Mutants of a minibinder against a bacterial DsbA-family protein

The target is a predicted bacterial dithiol-disulfide isomerase of the DsbA family: MSCIQIDHFSDVLCVWAYVAQVRIEELQSEFGDKVDVDFHFFPVFGDVPGKLAKSWGHRGGVQAYNAHVLSVGETFEHIKLNPEVWVKNTPQSSLPPHLFLSAVKNIEQQGDIQKGSFARYMQAIREAFFVAARDISSRDELLAIAESLALPVSAIRANVDQGAAHASICANLYQSVELGIKFSPTLIFNEGRQKLSGNVGYRIIEANIRELLENPPGQHSWC

The starting binder is: MRLRLTTDEAYLMISLYRALGLSRAGYVIHAVGPKDGYVIIVIAKPEEMDKYTKDEDESERVDR

Folding the sequences together gives this model.
């Protein structure tokens, strides 16, 4: 293999993935062409009303969950959070933003938009939710964000409407189940030889990458 | 093996995993956390990993 493959599994509504994104940017800056990060989405917040009712209904509901998210953000200087991030415009599902992100990823991989467009769209969607408290489960909001970045709205809409983005989401879901992905975010290196779950610090990520660079994957894992 | 380590200890453990060539000996490494200032490091053969990770699934869903 010419470089380390990193499969990043997350839900775009997850505050821990938002916190950890700076570490993904740093590893790409430090290791350059030696790493390739591939982003996959899986639905931790696929059913927001159901999840909040089950996990937080007896703990103060969405108001308590909002406070919890703010307390997470208070421990990180690089993070801005709207005080009403989860209460002002509570999204119904993470699936709409995941579909639109998958559409942009597909179009970028086809060579039909500038490299880096997916990363810019993902950051803009996270900021629309975490900083501006916008409802990113709204198709109109997602298209407005894409338009503000000069992304090809017609091509994005077509990718979603024709089912290509849905196929990508299903493939990501099947892969997440096969690999036992339980937490957002999770990093899987190469063929799963190393797996980092949760808000793992940069020093841990770096140490794992250096191990992989010195010890290429074993051939038994491809049989 | 399953170890509950500070970030500094986990960094050293991964460095030791590298230096001892444990990946060539067929061991894989998983890290989970941090939670309460600690990272869980599991080093095991692939066929043994499920017993360690299955026990961790529900306790490690902090933002859900």
């Amino acid at each position: 293999m010419s470089c380390i493959q990193i499969d990043h599994f997350s839900d775009v509504l997850c505050v821990w993935a938002y916190v950890a994104q700076v570490r993904i940017e740093e590893l790409q800056s430090e290791f350059g062409d030696k790493v390739d990060v591939d982003f996959h989405f899986f639905p931790v917040f696929g059913d927001v009303p159901g999840k909040l009712a089950k996990s937080w209904g007896h703990r103060g509901g969405v108001q308590a969950y909002n406070a919890h998210v703010l307390s997470v953000g208070e421990t990180f200087e690089h993070i801005k959070l709207n005080p009403e991030v989860w209460v002002k415009n509570t999204p119904q599902s993470s699936l709409p933003p995941h579909l639109f992100l998958s559409a942009v990823k597909n179009i970028e991989q086809q060579g039909d938009i500038q490299k880096g467009s997916f990363a810019r769209y993902m950051q803009a969607i996270r900021e629309a939710f975490f900083v501006a408290a916008r409802d990113i489960s709204s198709r109109d909001e997602l298209l407005a964000i894409a338009e503000s970045l000069a992304l090809p709205v017609s091509a994005i809409r077509a990718n979603v409407d024709q089912g290509a983005a849905h196929a990508s989401i299903c493939a990501n879901l099947y892969q997440s189940v096969e690999l036992g992905i339980k937490f957002s975010p999770t990093l899987i290196f190469n063929e799963g030889r190393q797996k980092l779950s949760g808000n793992v610090g940069y020093r841990i990520i770096e140490a794992n990458i250096r191990e992989l660079l010195e010890n290429p994957p074993g051939q038994h894992s491809w049989c | 093996m399953r170890l509950r380590l500070t970030t500094d200890e986990a960094y050293l453990m991964i460095s030791l995993y590298r230096a001892l060539g444990l990946s060539r000996a067929g061991y894989v490494i998983h890290a989970v956390g941090p939670k309460d200032g600690y990272v869980i490091i599991v080093i095991a053969k692939p066929e043994e990993m499920d017993k360690y990770t299955k026990d961790e699934d529900e306790s490690e869903r902090v933002d859900r």

All structures and outcomes here are computed predictions, untested by experiment.

Q: What does A31→G, in the binder's second strand, do?

A: It is predicted to be deleterious, so the start remains the incumbent, or best design so far. A31 pairs its backbone with target K195 and S197, whereas the mutant cannot be placed reliably. Glycine's flexibility may loosen the strand.

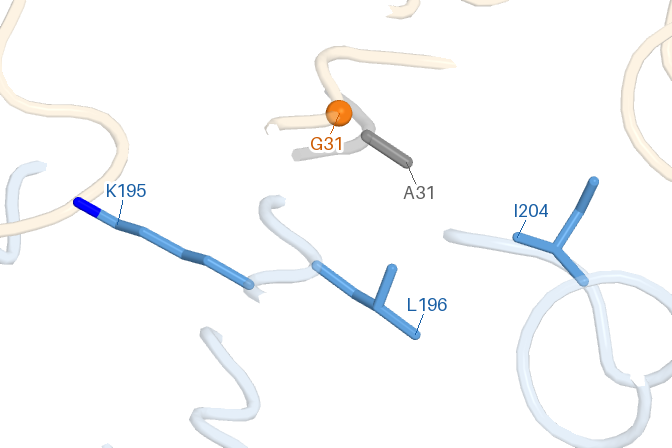
A31→G overlaid on the earlier pose near target K195, L196 and I204, with the old side chain gray, the new orange and target residues blue. In every panel, a dashed line is a polar contact in that particular model; only those that persist from model to model count as bonds in the text.

Q: How do A10→V, H30→W and D63→Y fare together?

A: Predicted binding is weaker. The original residues rest against target I204, K195 and W16, respectively. All three replacements are bulkier, but the mutant's pose is uncertain and no single mutation can be blamed.

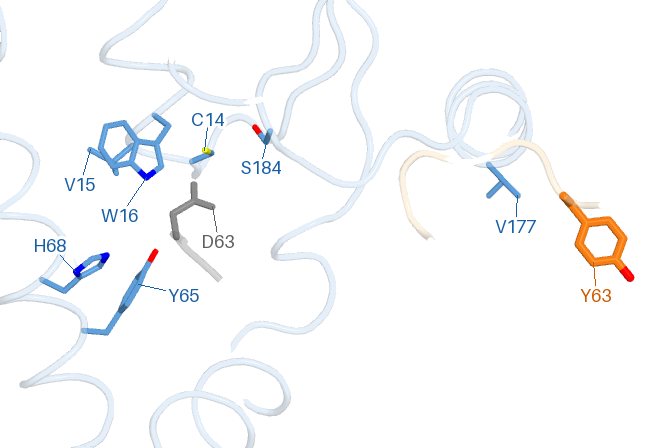
D63→Y overlaid on the earlier pose near target W16, Y65 and H68.

Q: What about A10→K alone, in the first helix?

A: This is a predicted loss, with no dependable pose. A10 touches target I204, a hydrophobic neighbor that probably suits a long, charged lysine poorly.

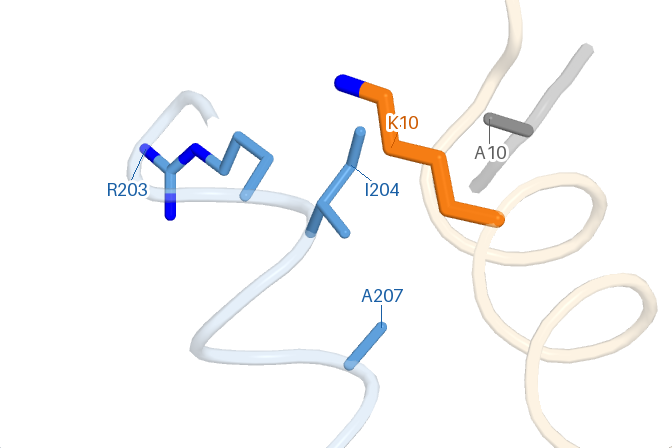
A10→K near target R203, I204 and A207.

Q: Farther along that helix, what does Y17→L do?

A: It weakens predicted binding. Y17 lies against target E211, and the mutant's placement is unresolved. Leucine may lack the reach and polar tip suited to this spot.

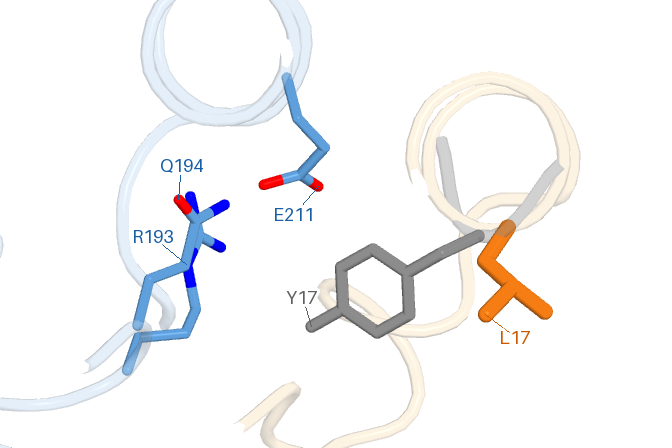
Y17→L overlaid on the earlier pose near target R193, Q194 and E211.

Q: What follows from R18→K with I29→V?

A: The pair is predicted to be deleterious. R18 forms a salt bridge with target E214, while I29 pairs with the target strand and touches its Q194. Both mutations shorten a side chain while keeping its character, but an uncertain pose leaves the cause open.

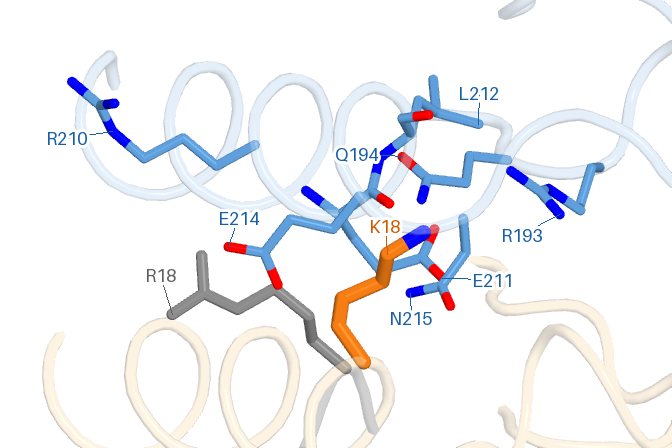
R18→K overlaid on the earlier pose near target E211 and E214.

Q: How do the loop mutations R24→S and R64→D compare with the incumbent?

A: They give a predicted loss. R24 hydrogen-bonds to target N215, and R64 sits near the like-charged target K51. Losing that bond may outweigh any relief from repulsion, though the mutant has no trustworthy pose.

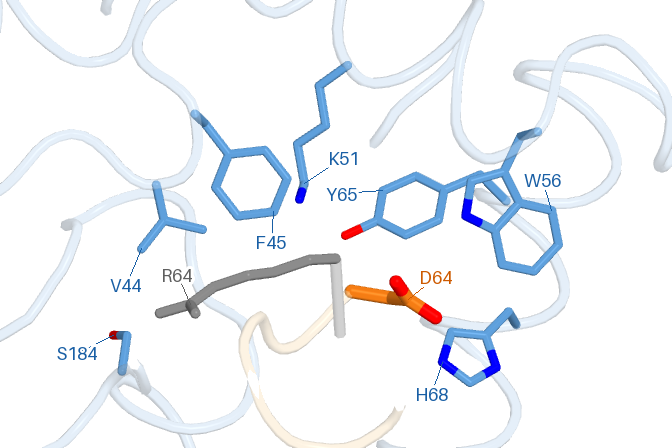
R64→D near target V44, F45 and K51.

Q: What does D63→S do in the binder's tail?

A: Predicted binding is weaker, and the start is still the incumbent. D63 leans on target W16; the mutant cannot be confidently positioned, so its contacts offer no explanation.

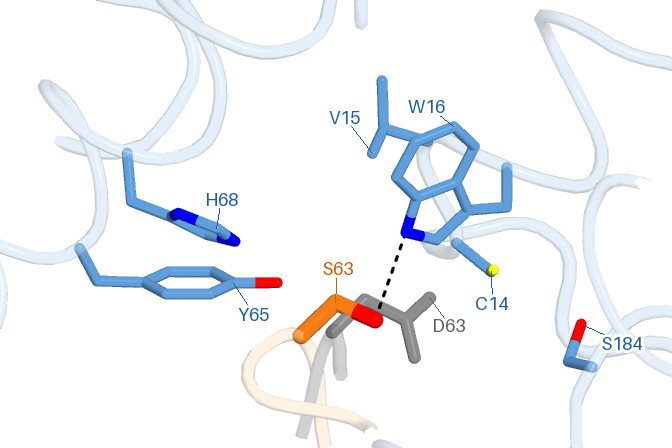
D63→S near target C14, W16 and Y65.

Q: What happens with H30→E and P34→E in the second strand?

A: The predicted gain is large, and this mutant becomes the incumbent. E30 keeps histidine's contact with target K195 and adds a hydrogen bond to target S197. Where proline only touched target N199, E34 pairs backbones with it and also bonds to the backbone of target G201. The pose shifts. An acid beside lysine and a backbone NH that proline lacks could both help, but their effects are not separated.

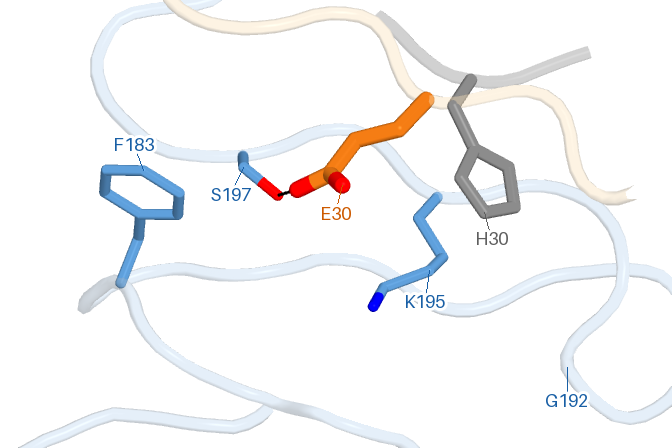
H30→E near target F183, K195 and S197.

Q: What does the loop mutation S23→D do?

A: It is predicted to be strongly beneficial and is carried forward. Serine hydrogen-bonds to target N190 and R193; aspartate keeps the first bond and forms a salt bridge with the arginine. Charge pairing probably helps, and binder Y11 and I14 regain contacts with the target helix that the previous shift removed.

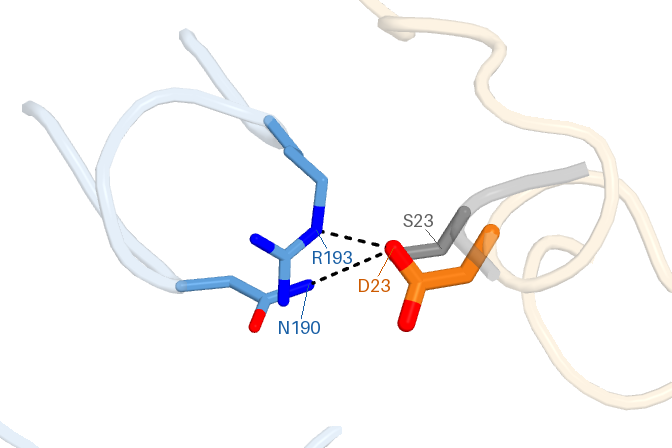
S23→D near target N190 and R193.

Q: How does R18→Q fare with T53→V and E58→T in the tail?

A: Predicted binding is stronger, making this the incumbent. Q18 trades arginine's salt bridge with target E211 for a hydrogen bond. V53 settles against target F183, which threonine only grazed, and T58 pairs backbones with target N199, where E58 had no lasting contact. The tail may be better anchored, though no mutation earns the credit alone.

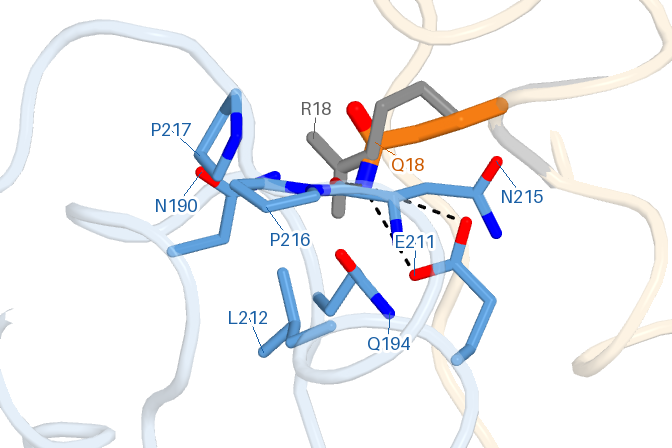
R18→Q near target Q194, E211 and N215.

Q: What is the effect of I29→E, E30→A and T58→M?

A: A large predicted loss results. Position 29 loses its backbone pairing with target R193 and K195, and A30 gives up the incumbent's salt bridge to target K195 and hydrogen bond to S197. M58 keeps its backbone pairing. The pose shifts, plausibly because the strand is disrupted.

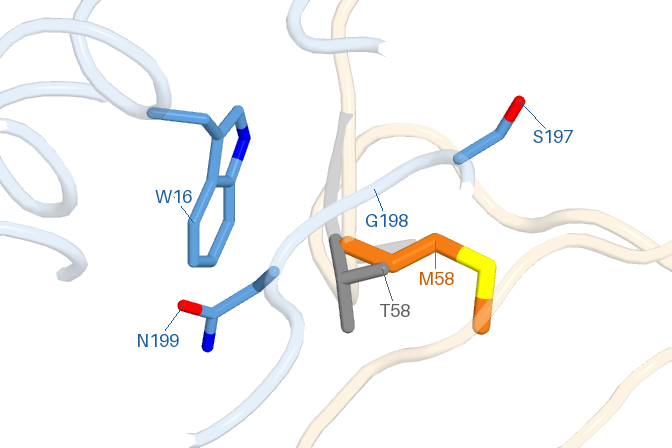
T58→M near target W16 and N199.

Q: What do Y11→M, S15→K and Q18→R do in the first helix?

A: They are predicted to be neutral, and the incumbent stays. Like tyrosine, M11 lies against target R203 and A207. Position 15 still only brushes target E211, with which R18 restores a salt bridge. Binder I14 and Y17 lose some contacts, so the changes may cancel.

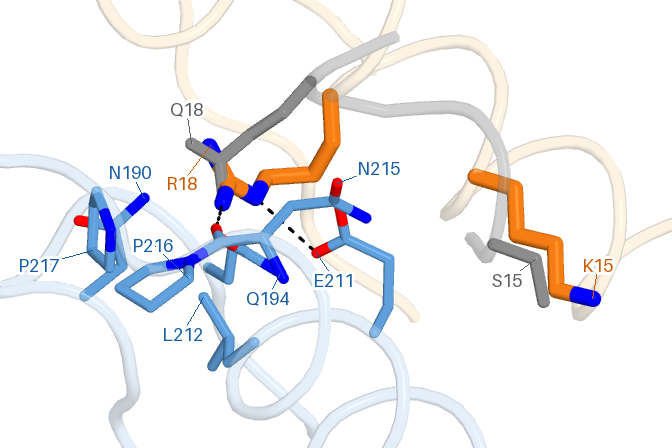
Q18→R and S15→K near target E211, L212 and N215.

Q: And Y11→D by itself?

A: It is predicted to be deleterious. Tyrosine covers target R203, E206 and A207, while aspartate makes only a salt bridge with that arginine. Since methionine appears tolerated, broad contact probably matters more here than an added charge pair.

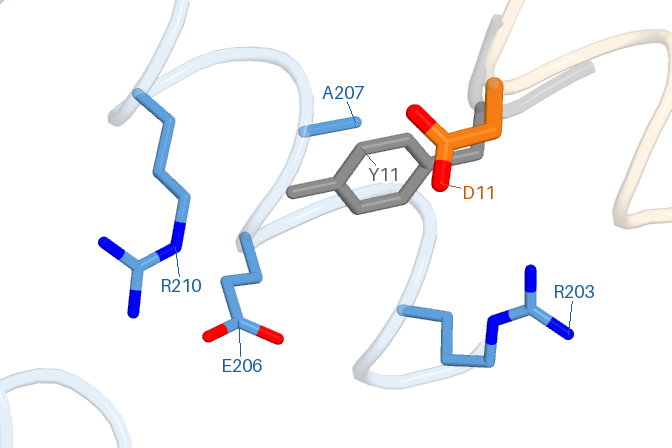
Y11→D near target R203, E206 and A207.

Q: How does the second strand respond to E30→R, V32→M and E34→V?

A: Predicted binding is much weaker. R30 puts a positive charge beside target K195 in place of a salt bridge, and V34 loses the bonds to target N199 and G201. Position 32 stays marginal. Repulsion and lost hydrogen bonds may both contribute.

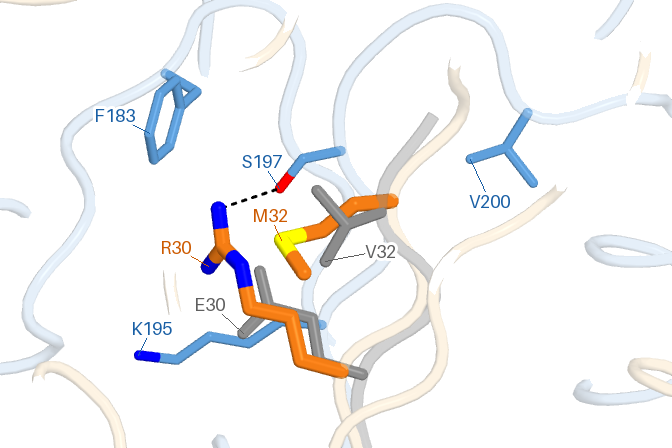
E30→R and V32→M near target K195, S197 and V200.

Q: What comes of combining Y17→L with I29→Q?

A: The result is a predicted loss. L17 still touches target E211 but has no hydroxyl to bond with the backbone of target R193. Q29 keeps its strand pairing and adds a hydrogen bond to target N208, yet both positions lose contact with target Q194. The earlier result for Y17→L alone suggests that leucine contributes.

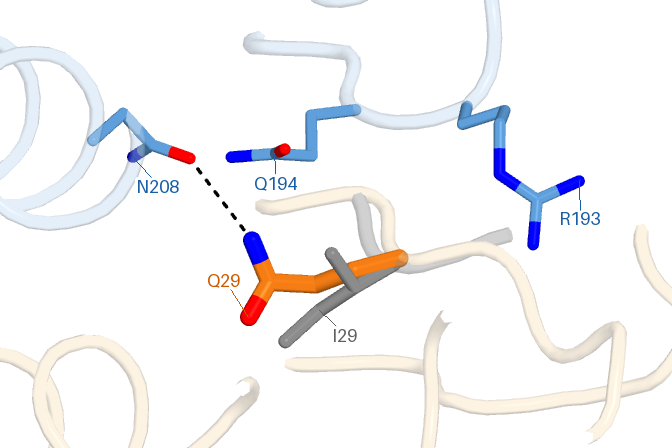
I29→Q near target R193, Q194 and N208.

Q: In the tail, what do E60→L and R61→W do?

A: They are predicted to be strongly deleterious. E60 nestles against target C14, F45 and Y65, bonding to that tyrosine and the backbone of target S184, while R61 contacts target K51 and F183. Both replacements merely skim target W16, suggesting that hydrophobic bulk cannot replace this polar fit.

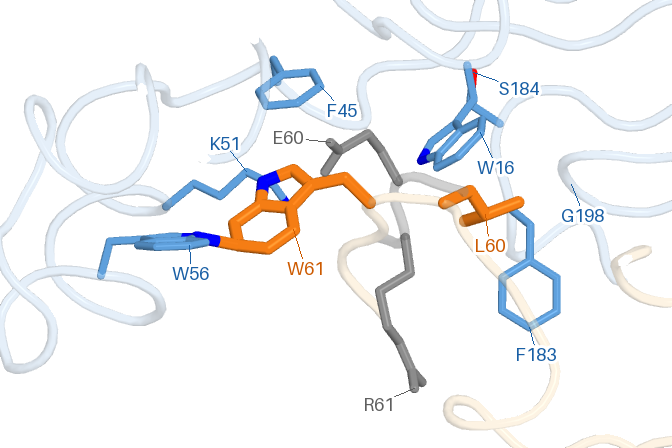
E60→L and R61→W near target W16, F45, K51 and F183.

Q: How do Y17→E, D23→E and E34→D fare?

A: Predicted binding is far weaker. E17 replaces tyrosine's contacts with a like charge near target E211. D34 loses hold of target N199 and G201, perhaps because it is too short. E23 retains the salt bridge to target R193, so it seems the least likely cause.

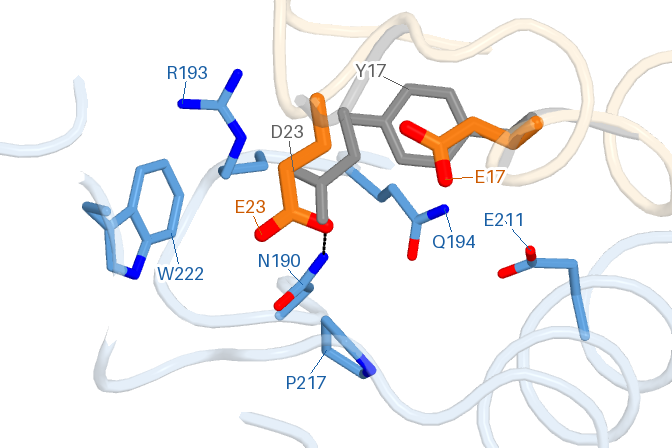
D23→E and Y17→E near target N190, R193 and E211.

Q: What results from T7→F, E30→L and G33→D?

A: The predicted loss is large. In the first helix, F7 keeps contact with target I204 and adds R203. L30 still touches target K195 and S197 but loses glutamate's polar bonds, and D33 loses glycine's backbone pairing with target S197. There may be little room for a side chain at 33.

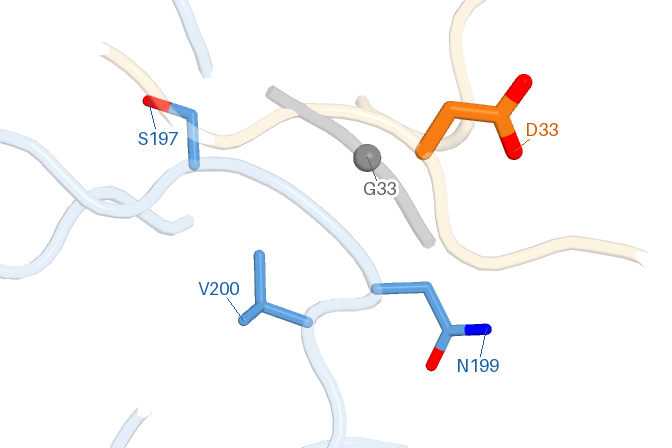
G33→D near target S197, N199 and V200.

The best design overall carries R18→Q, S23→D, H30→E, P34→E, T53→V and E58→T, with a confidently modelled interface and a large predicted gain over the start: MRLRLTTDEAYLMISLYQALGLDRAGYVIEAVGEKDGYVIIVIAKPEEMDKYVKDEDTSERVDR

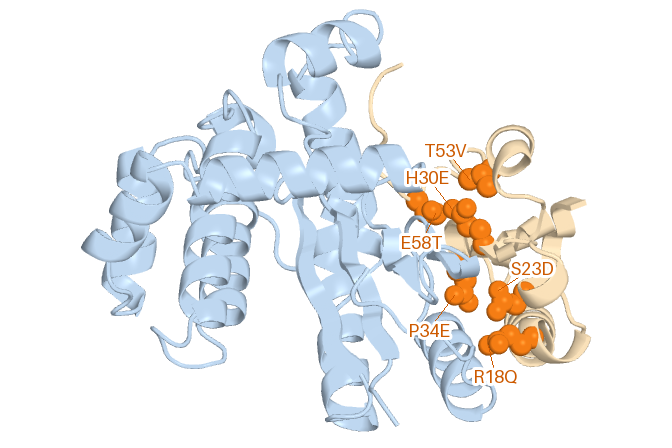
The final complex, with the target pale blue, the binder pale orange and side chains that differ from the start as orange spheres.

The predictions favor a binder strand, positions 29 to 34, that pairs its backbone with target R193, K195, S197 and N199. They prefer isoleucine at 29, alanine at 31, glycine at 33 and glutamates at 30 and 34, although most of that evidence comes from combined mutations. The clearest single gain is an acid at binder position 23, facing target R193.

On the binder's helix, they favor a small residue at 10, a large uncharged one at 11, tyrosine at 17 and a hydrogen-bond donor at 18 for target E211. In the tail, the favored arrangement has hydrophobic V53 on target F183, T58 paired with target N199, and E60 bonded to target Y65. They disfavor like charges beside target K195 or E211, glycine at binder position 31, and hydrophobic replacements for the binder's hydrogen-bonding glutamates.